# Tuning a nanobody against thioredoxin domain 2

The target is thioredoxin domain 2 from Prochlorococcus. Its site is mostly loops with some helical residues, mixing aromatic, aliphatic and charged side chains.

Target sequence: MKRLLITLLAFLTFPNVYSSHLNNQRKFIVTSESTKESIELAKYLKNNGVVKYSAYWCPNCLNQSELFGKQAYSELNVVECARDSLDSQTQLCIDKKIKGFPTWEINGRLILGVLSLKELSKLTGFKN

Starting nanobody (VHH): EVQLVESGGGLVQPGGSLRLSCAASGFPILFDQMSWVRQAPGKGLEWVSYILGSDDYTNYADSVKGRFTISRDNSKNTLYLQMNSLRAEDTASYYCARGKGSPYNFDVWGQGTLVTVSS

Backbone model:
Amino acid sequence: MKRLLITLLAFLTFPNVYSSHLNNQRKFIVTSESTKESIELAKYLKNNGVVKYSAYWCPNCLNQSELFGKQAYSELNVVECARDSLDSQTQLCIDKKIKGFPTWEINGRLILGVLSLKELSKLTGFKN
Amino acid sequence: EVQLVESGGGLVQPGGSLRLSCAASGFPILFDQMSWVRQAPGKGLEWVSYILGSDDYTNYADSVKGRFTISRDNSKNTLYLQMNSLRAEDTASYYCARGKGSPYNFDVWGQGTLVTVSS
């Protein structure tokens, strides 16, 4: 009974402090260019079931993406875990028990952290 | 059941410090925007701060910037608010809240913890 009166007062007005660092799509932008080799690696990783679990607000996730560059990164299978992203697959991240970002899934194993393209190649057997 | 429970409120002198905790259950906070919102006696709600996963992606209301620090421990599923240099105008009930896809829209609220700043 007392709780109902409190909830009626919950109409919120806020100052506009949620400005410039959030965008409408809630995603980061990859700016570096890809190499032919990085594009081929990205396609190979996708074709071999490799997944990157990511969150748009994660600095290391952006660092990882910049190692690939924008063309190669678009070839990857990337799962967005942030619940407030329009493209999110948050339930998949919960089901996979993701503990941090970025996390790579390679052959059913989860590997937390930024991995170099050389490390990813070695872990998956990619040869160019 | 999704639940947020605040703790750590109390009486503190002006210039003092206090740390609030918000324990989340029923969902992992790692994937969510989490906020602190306060209500001074007889006044409306005022948004205080949010965090979008890590300590590096935070924002604050101008009234608390430089004095308050939001953080989270994802392994303990707990949100924190460190309040330093407290002033009488910080006297309020403090709520933690889970964001619902846009700024200032919240779908889960705690019951609140009272902070009183008084000499």
């Amino acid at each position: 009974m007392k709780r109902l009166l409190i909830t009626l007062l919950a109409f919120l007005t806020f100052p506009n402090v949620y400005s410039s660092h959030l965008n409408n799509q809630r995603k980061f932008i990859v700016t570096s260019e890809s190499t032919k080799e990085s594009i081929e690696l990205a396609k190979y990783l996708k074709n071999n079931g490799v997944v990157k679990y990511s969150a748009y607000w994660c600095p290391n996730c952006l660092n990882q993406s910049e190692l690939f560059g924008k063309q190669a990164y678009s070839e990857l299978n990337v799962v967005e875990c942030a619940r407030d992203s329009l493209d999110s697959q948050t339930q998949l991240c919960i089901d996979k028990k993701i503990k941090g970002f970025p996390t790579w899934e390679i052959n059913g194993r989860l590997i937390l952290g930024v991995l170099s393209l050389k490390e990813l190649s070695k872990l998956t057997g990619f040869k160019n | 059941e999704v639940q947020l429970v605040e703790s750590g409120g109390g009486l503190v002198q002006p210039g003092g410090s206090l740390r609030l905790s918000c324990a989340a259950s029923g969902f992992p906070i790692l994937f969510d925007q989490m906020s602190w919102v306060r209500q001074a006696p007889g006044k409306g709600l005022e948004w205080v701060s949010y965090i979008l996963g890590s300590d590096d992606y935070t924002n604050y209301a101008d009234s608390v910037k430089g004095r308050f620090t939001i953080s989270r421990d994802n392994s303990k599923n707990t949100l924190y608010l460190q309040m330093n240099s407290l002033r009488a105008e910080d006297t309020a009930s403090y709520y933690c809240a889970r964001g619902k896809g846009s700024p200032y829209n919240f779908d889960v609220w705690g019951q609140g913890t009272l902070v009183t700043v008084s000499s």

Structures and binding effects here are computed, not measured. Numbering is sequential along each chain, not an antibody scheme. Each variant changes the binder and is compared with the reference, the best design so far.

## 1. Y57R + Y104I

Binder Tyr57 (CDR2) rests on target Trp57, and binder Tyr104 (CDR3) on target Phe14 and Val17. Does Y57R + Y104I reduce predicted affinity?

Yes, it seems to decrease. No reliable pose emerges. Losing aromatic packing may be responsible, but neither change is isolated.

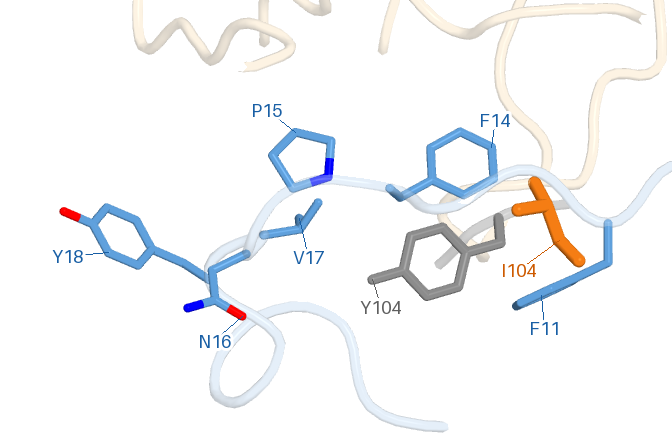
Y104I near target Phe14 and Val17, with the old side chain gray, the new one orange and target residues blue. Each close-up shows one of several predicted models, with close polar atoms joined by dashes; the text counts only contacts that most of the models share.

## 2. F31S + Q33E

In CDR1, Phe31 nestles among target Cys81, Thr90, Cys93, Ile94 and Phe101, its backbone hydrogen-bonded to that of target Arg83. Binder Gln33 hydrogen-bonds to target Tyr18. Should you expect F31S + Q33E to boost binding?

No, a large decline is predicted. The pose is uncertain. Serine probably cannot fill the ring's hydrophobic niche, though the added negative charge could also matter.

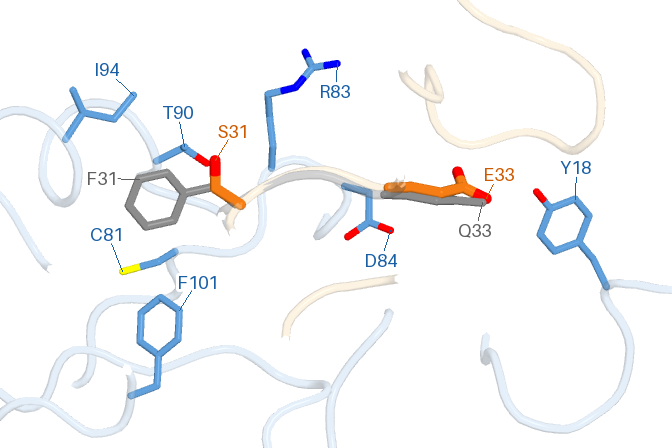
F31S + Q33E laid onto the earlier pose, with target Tyr18, Arg83, Ile94 and Phe101.

## 3. G53L

Gly53 in CDR2 grazes target Trp57. Does G53L leave predicted binding better or worse?

Worse. No dependable pose forms. Leucine may crowd the loop or restrict a backbone shape that glycine allows.

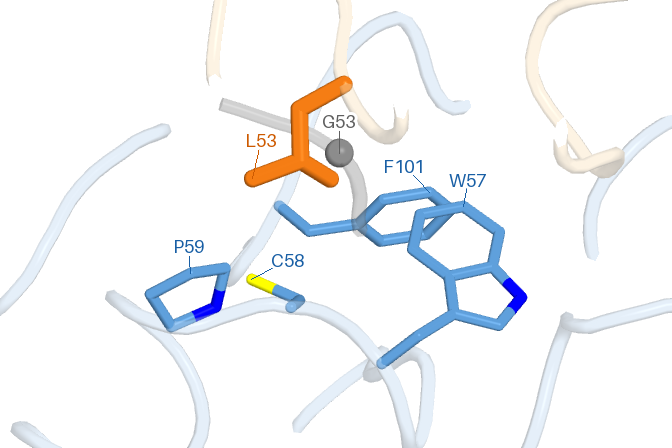
G53L near target Trp57, Cys58 and Phe101.

## 4. G99A

Gly99 in CDR3 has no lasting target contact. Is G99A predicted to be deleterious to binding?

No, it looks advantageous and becomes the reference. The Ala99 backbone hydrogen-bonds to target Arg83, and binder Leu52 gains contact with target Pro59. Alanine may steady the loop by limiting its flexibility.

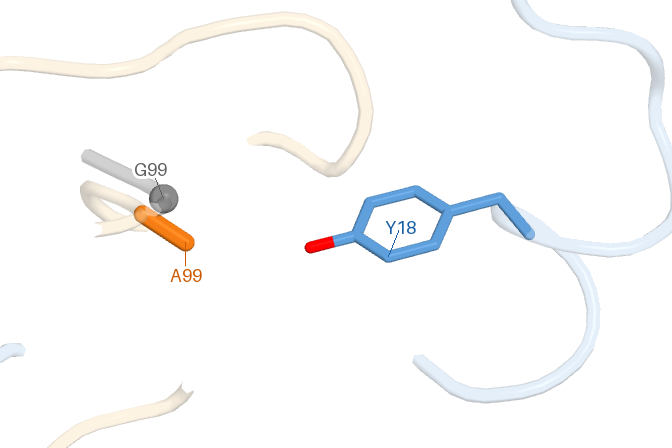
G99A with target Tyr18.

## 5. P28Y + K100Y

Pro28 (CDR1) lies against target Ile94, while Lys100 (CDR3) only brushes target Arg83 and Asp84. Suppose someone swaps in P28Y + K100Y. Is that an upgrade?

Yes, a predicted upgrade, and both changes join G99A in the reference. Tyr28 keeps the Ile94 contact and Tyr100 settles against Asp84, although binder Trp47 leaves target Phe14. The rings may offer broader packing surfaces, but their contributions cannot be separated.

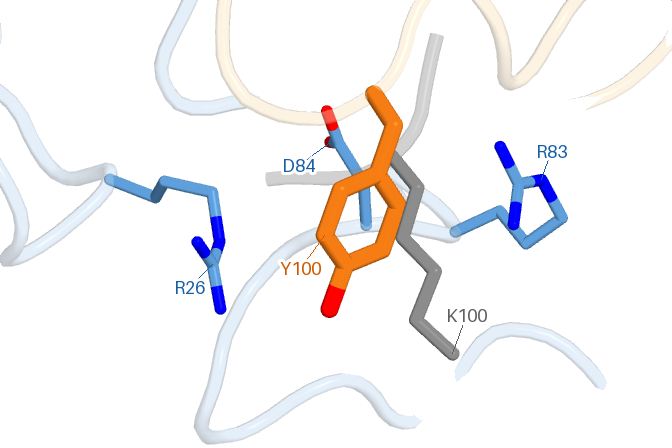
K100Y with target Arg26, Arg83 and Asp84.

## 6. L52F

Leu52 in CDR2 sits against target Trp57 and Pro59. Does L52F reduce predicted affinity?

Yes, it seems to fall sharply. Phe52 keeps Trp57 but loses Pro59. A flat ring apparently fits this surface less well than branched leucine.

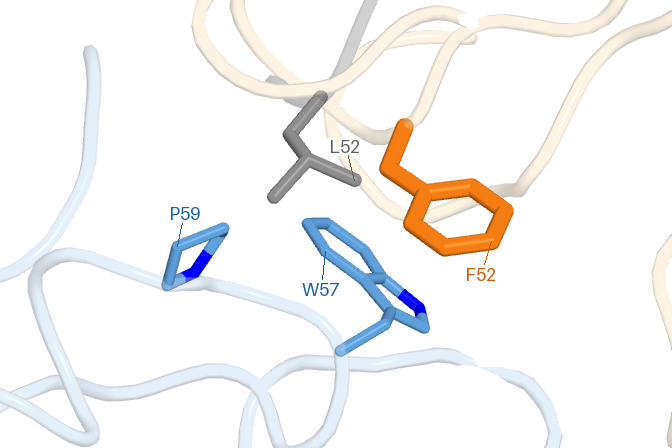
L52F beside target Trp57 and Pro59.

## 7. L30V

Leu30 in CDR1 leans on target Lys99 and Phe101. Should you expect L30V to boost binding?

No, expect a decline. Val30 only skims target Trp57 and the stretch from Ile98 to Phe101. It is probably too short to pack firmly.

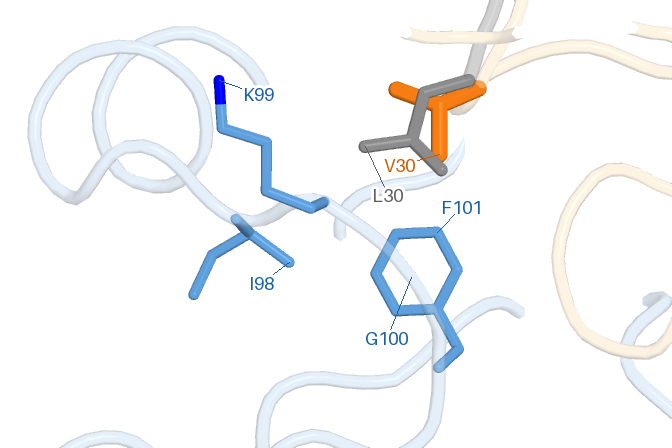
L30V beside target Ile98, Lys99, Gly100 and Phe101.

## 8. S102L

Ser102 in CDR3 has no consistent target partner. Does S102L leave predicted binding better or worse?

Worse. Leu102 finds no partner either, and binder Trp47 regains target Phe14. These contacts do not explain the decline.

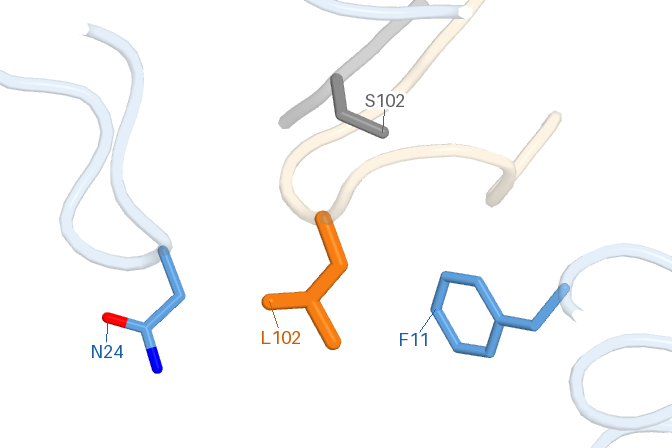
S102L near target Phe11 and Asn24, with the old binder laid onto the new pose.

## 9. G101Q + P103I

In CDR3, the Gly101 backbone hydrogen-bonds to target Asp84, and Pro103 rests on target Tyr18. Is G101Q + P103I predicted to be deleterious?

Yes, strongly. Yet both contacts survive, Gln101 adds a backbone hydrogen bond to target Arg26, Ile103 reaches target Leu22, and binder Trp47 regains target Phe14. The contacts give no explanation, though replacing glycine and proline could disturb the loop's shape.

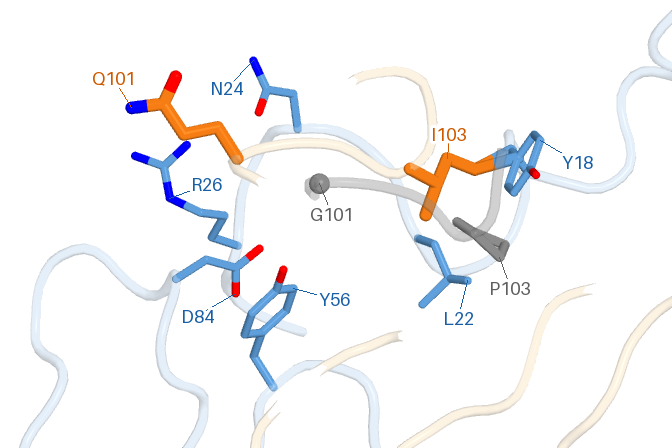
G101Q + P103I with target Tyr18, Leu22, Arg26 and Asp84.

## 10. S54Y + P103M

Ser54 (CDR2) lightly touches target Trp57, and Pro103 (CDR3) lies on target Tyr18. Would swapping in S54Y + P103M be an upgrade?

No, it is a large predicted downgrade. Tyr54 reaches target Leu112, while Met103 loses Tyr18 and merely grazes target Ser19. Both variants lacking Pro103 fare badly, hinting that its rigidity helps, but each carries another change.

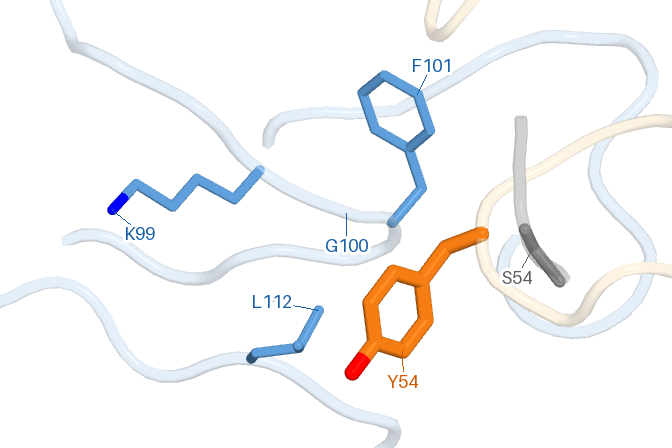
S54Y with target Lys99, Gly100, Phe101 and Leu112.

## 11. Q33R

In the current reference, Gln33 (CDR1) hydrogen-bonds to target Tyr56 and contacts target Trp57. Does Q33R reduce predicted affinity?

No, it seems to rise greatly, and Q33R joins the reference. Arg33 keeps both contacts, lies against Tyr56 and forms a salt bridge with target Asp84. Binder Asp55 gains target Pro59 and Asn60, while binder Tyr57 leaves Pro59. Arginine's long, positive side chain likely suits these aromatic rings with an acid nearby, consistent with the poor showing of the glutamate-containing variant.

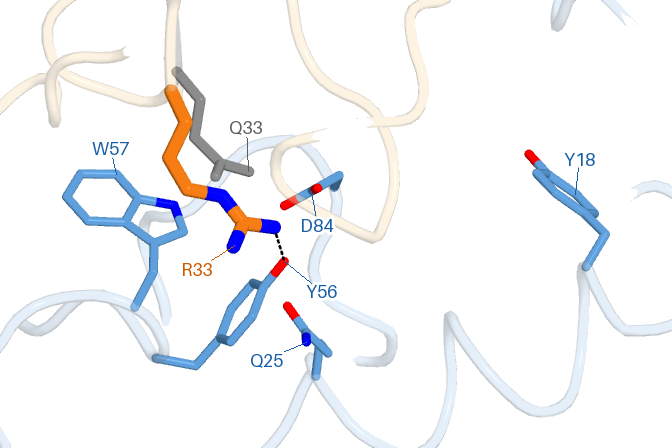
Q33R with target Tyr56, Trp57 and Asp84.

## 12. G53I

Gly53 in CDR2 still only brushes target Trp57. Should you expect G53I to boost binding?

No, expect a decline. Ile53 meets target Trp57, Cys58 and Phe101, but the pose shifts. Binder Ser54 loses its hydrogen bond to the target Phe101 backbone, and binder Asp55 leaves target Pro59. As with leucine, bulk here seems disruptive.

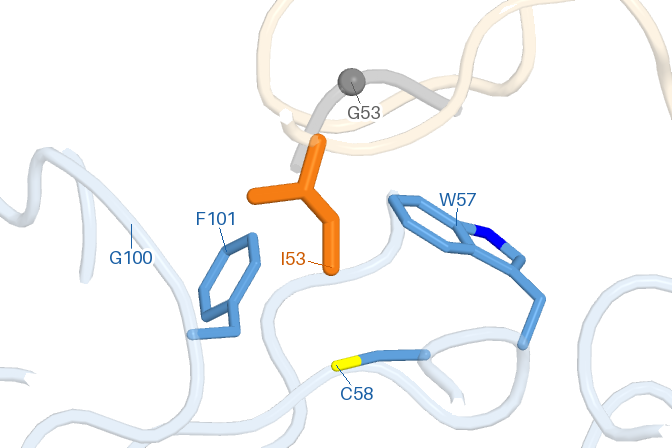
G53I with target Trp57, Cys58 and Phe101.

## 13. L30A + V108T

Leu30 (CDR1) contacts target Lys99 and Phe101, whereas Val108 (CDR3) has no steady partner. Does L30A + V108T leave predicted binding better or worse?

Much worse. Ala30 just grazes target Trp57 and Phe101, and Thr108 stays unengaged. Binder Asp55 loses target Pro59 and its hydrogen bond to the target Asn60 backbone. Shortening residue 30 is a plausible cause, given L30V, but V108T may contribute.

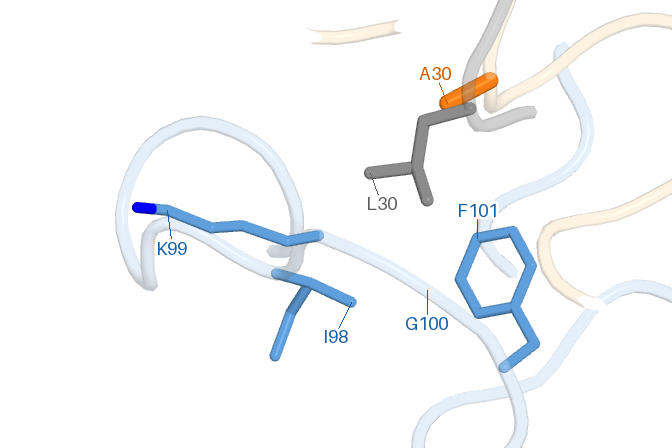
L30A beside target Ile98, Lys99, Gly100 and Phe101.

## 14. N105Y + V108I

Neither Asn105 nor Val108 in CDR3 consistently touches the target. Is N105Y + V108I predicted to be deleterious?

No, it looks neutral, so the reference stands. The pose moves and binder Ser54 meets target Gly100, but neither new side chain finds a stable partner, which may be why little changes.

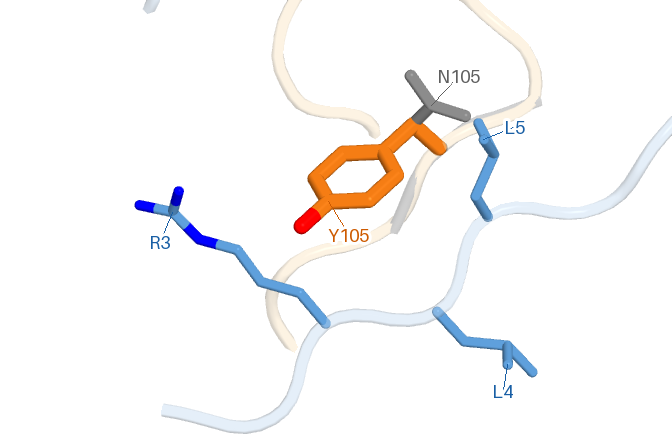
N105Y near target Arg3, Leu4 and Leu5, with the old binder laid onto the new pose.

## 15. G101A

Gly101 in CDR3 hydrogen-bonds through its backbone to target Asp84. Suppose someone swaps in G101A. Is that an upgrade?

No, it is predicted to be a wash and is not kept. Ala101 retains the bond and contacts target Arg26 as the pose shifts. A methyl group seems tolerated without adding much.

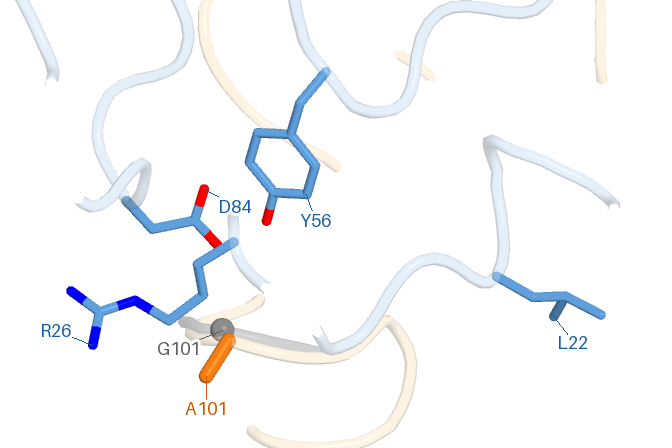
G101A with target Arg26 and Asp84.

## 16. G101H + D107Q

In CDR3, Gly101 makes its backbone bond to target Asp84, and Asp107 forms a salt bridge with target Arg83. Does G101H + D107Q reduce predicted affinity?

Yes, it seems to drop steeply. His101 keeps the bond and both touches and hydrogen-bonds to target Arg26, but neutral Gln107 loses Arg83. The missing charge pair is a likely cost, though bulk at 101 may also hurt.

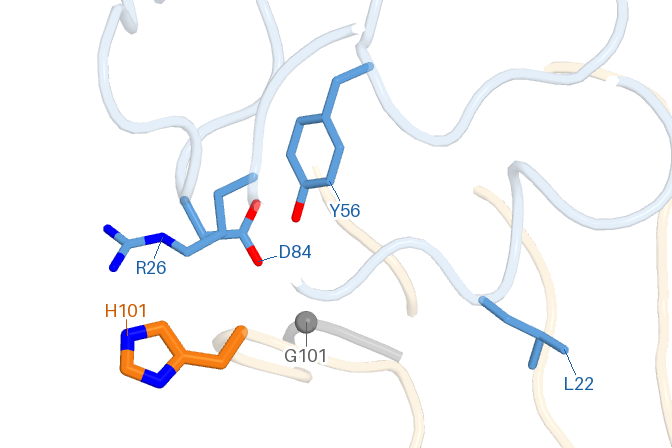
G101H with target Arg26 and Asp84.

## The resulting design

The best design carries P28Y + Q33R + G99A + K100Y. Its interface is confidently modelled, and it is predicted to bind far better than the start.

Final sequence: EVQLVESGGGLVQPGGSLRLSCAASGFYILFDRMSWVRQAPGKGLEWVSYILGSDDYTNYADSVKGRFTISRDNSKNTLYLQMNSLRAEDTASYYCARAYGSPYNFDVWGQGTLVTVSS

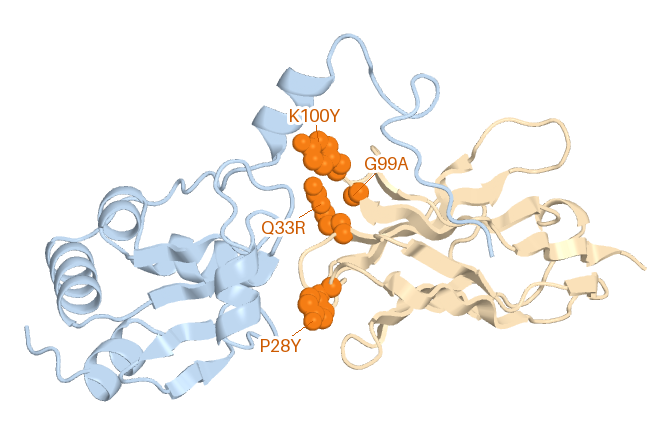
The final complex, with the target pale blue, the binder pale orange and changed side chains as orange spheres.

## What this target wants

The predictions favor hydrophobic CDR1 side chains against the target's Ile94 and Phe101 region: phenylalanine at binder position 31, leucine at 30 and, with credit shared with Tyr100, tyrosine at 28.

They also favor complementary charges. Binder Arg33 pairs with target Asp84 beside Tyr56 and Trp57, while binder Asp32 and Asp107 pair with target Arg83. Small residues at binder 99 and 101 make backbone bonds to this charged patch, with alanine preferred at 99.

In CDR2, the modelled fit favors Leu52 against target Trp57 and Pro59, with Gly53 leaving binder Ser54 and Asp55 placed to hydrogen-bond to the target.

Avoid shortening binder residue 30, a phenyl ring at 52, bulk at 53 and leucine at 102. Be wary of replacing Phe31, Pro103 or Asp107, although those losses come only from paired changes. Extra contacts alone do not ensure better predicted binding.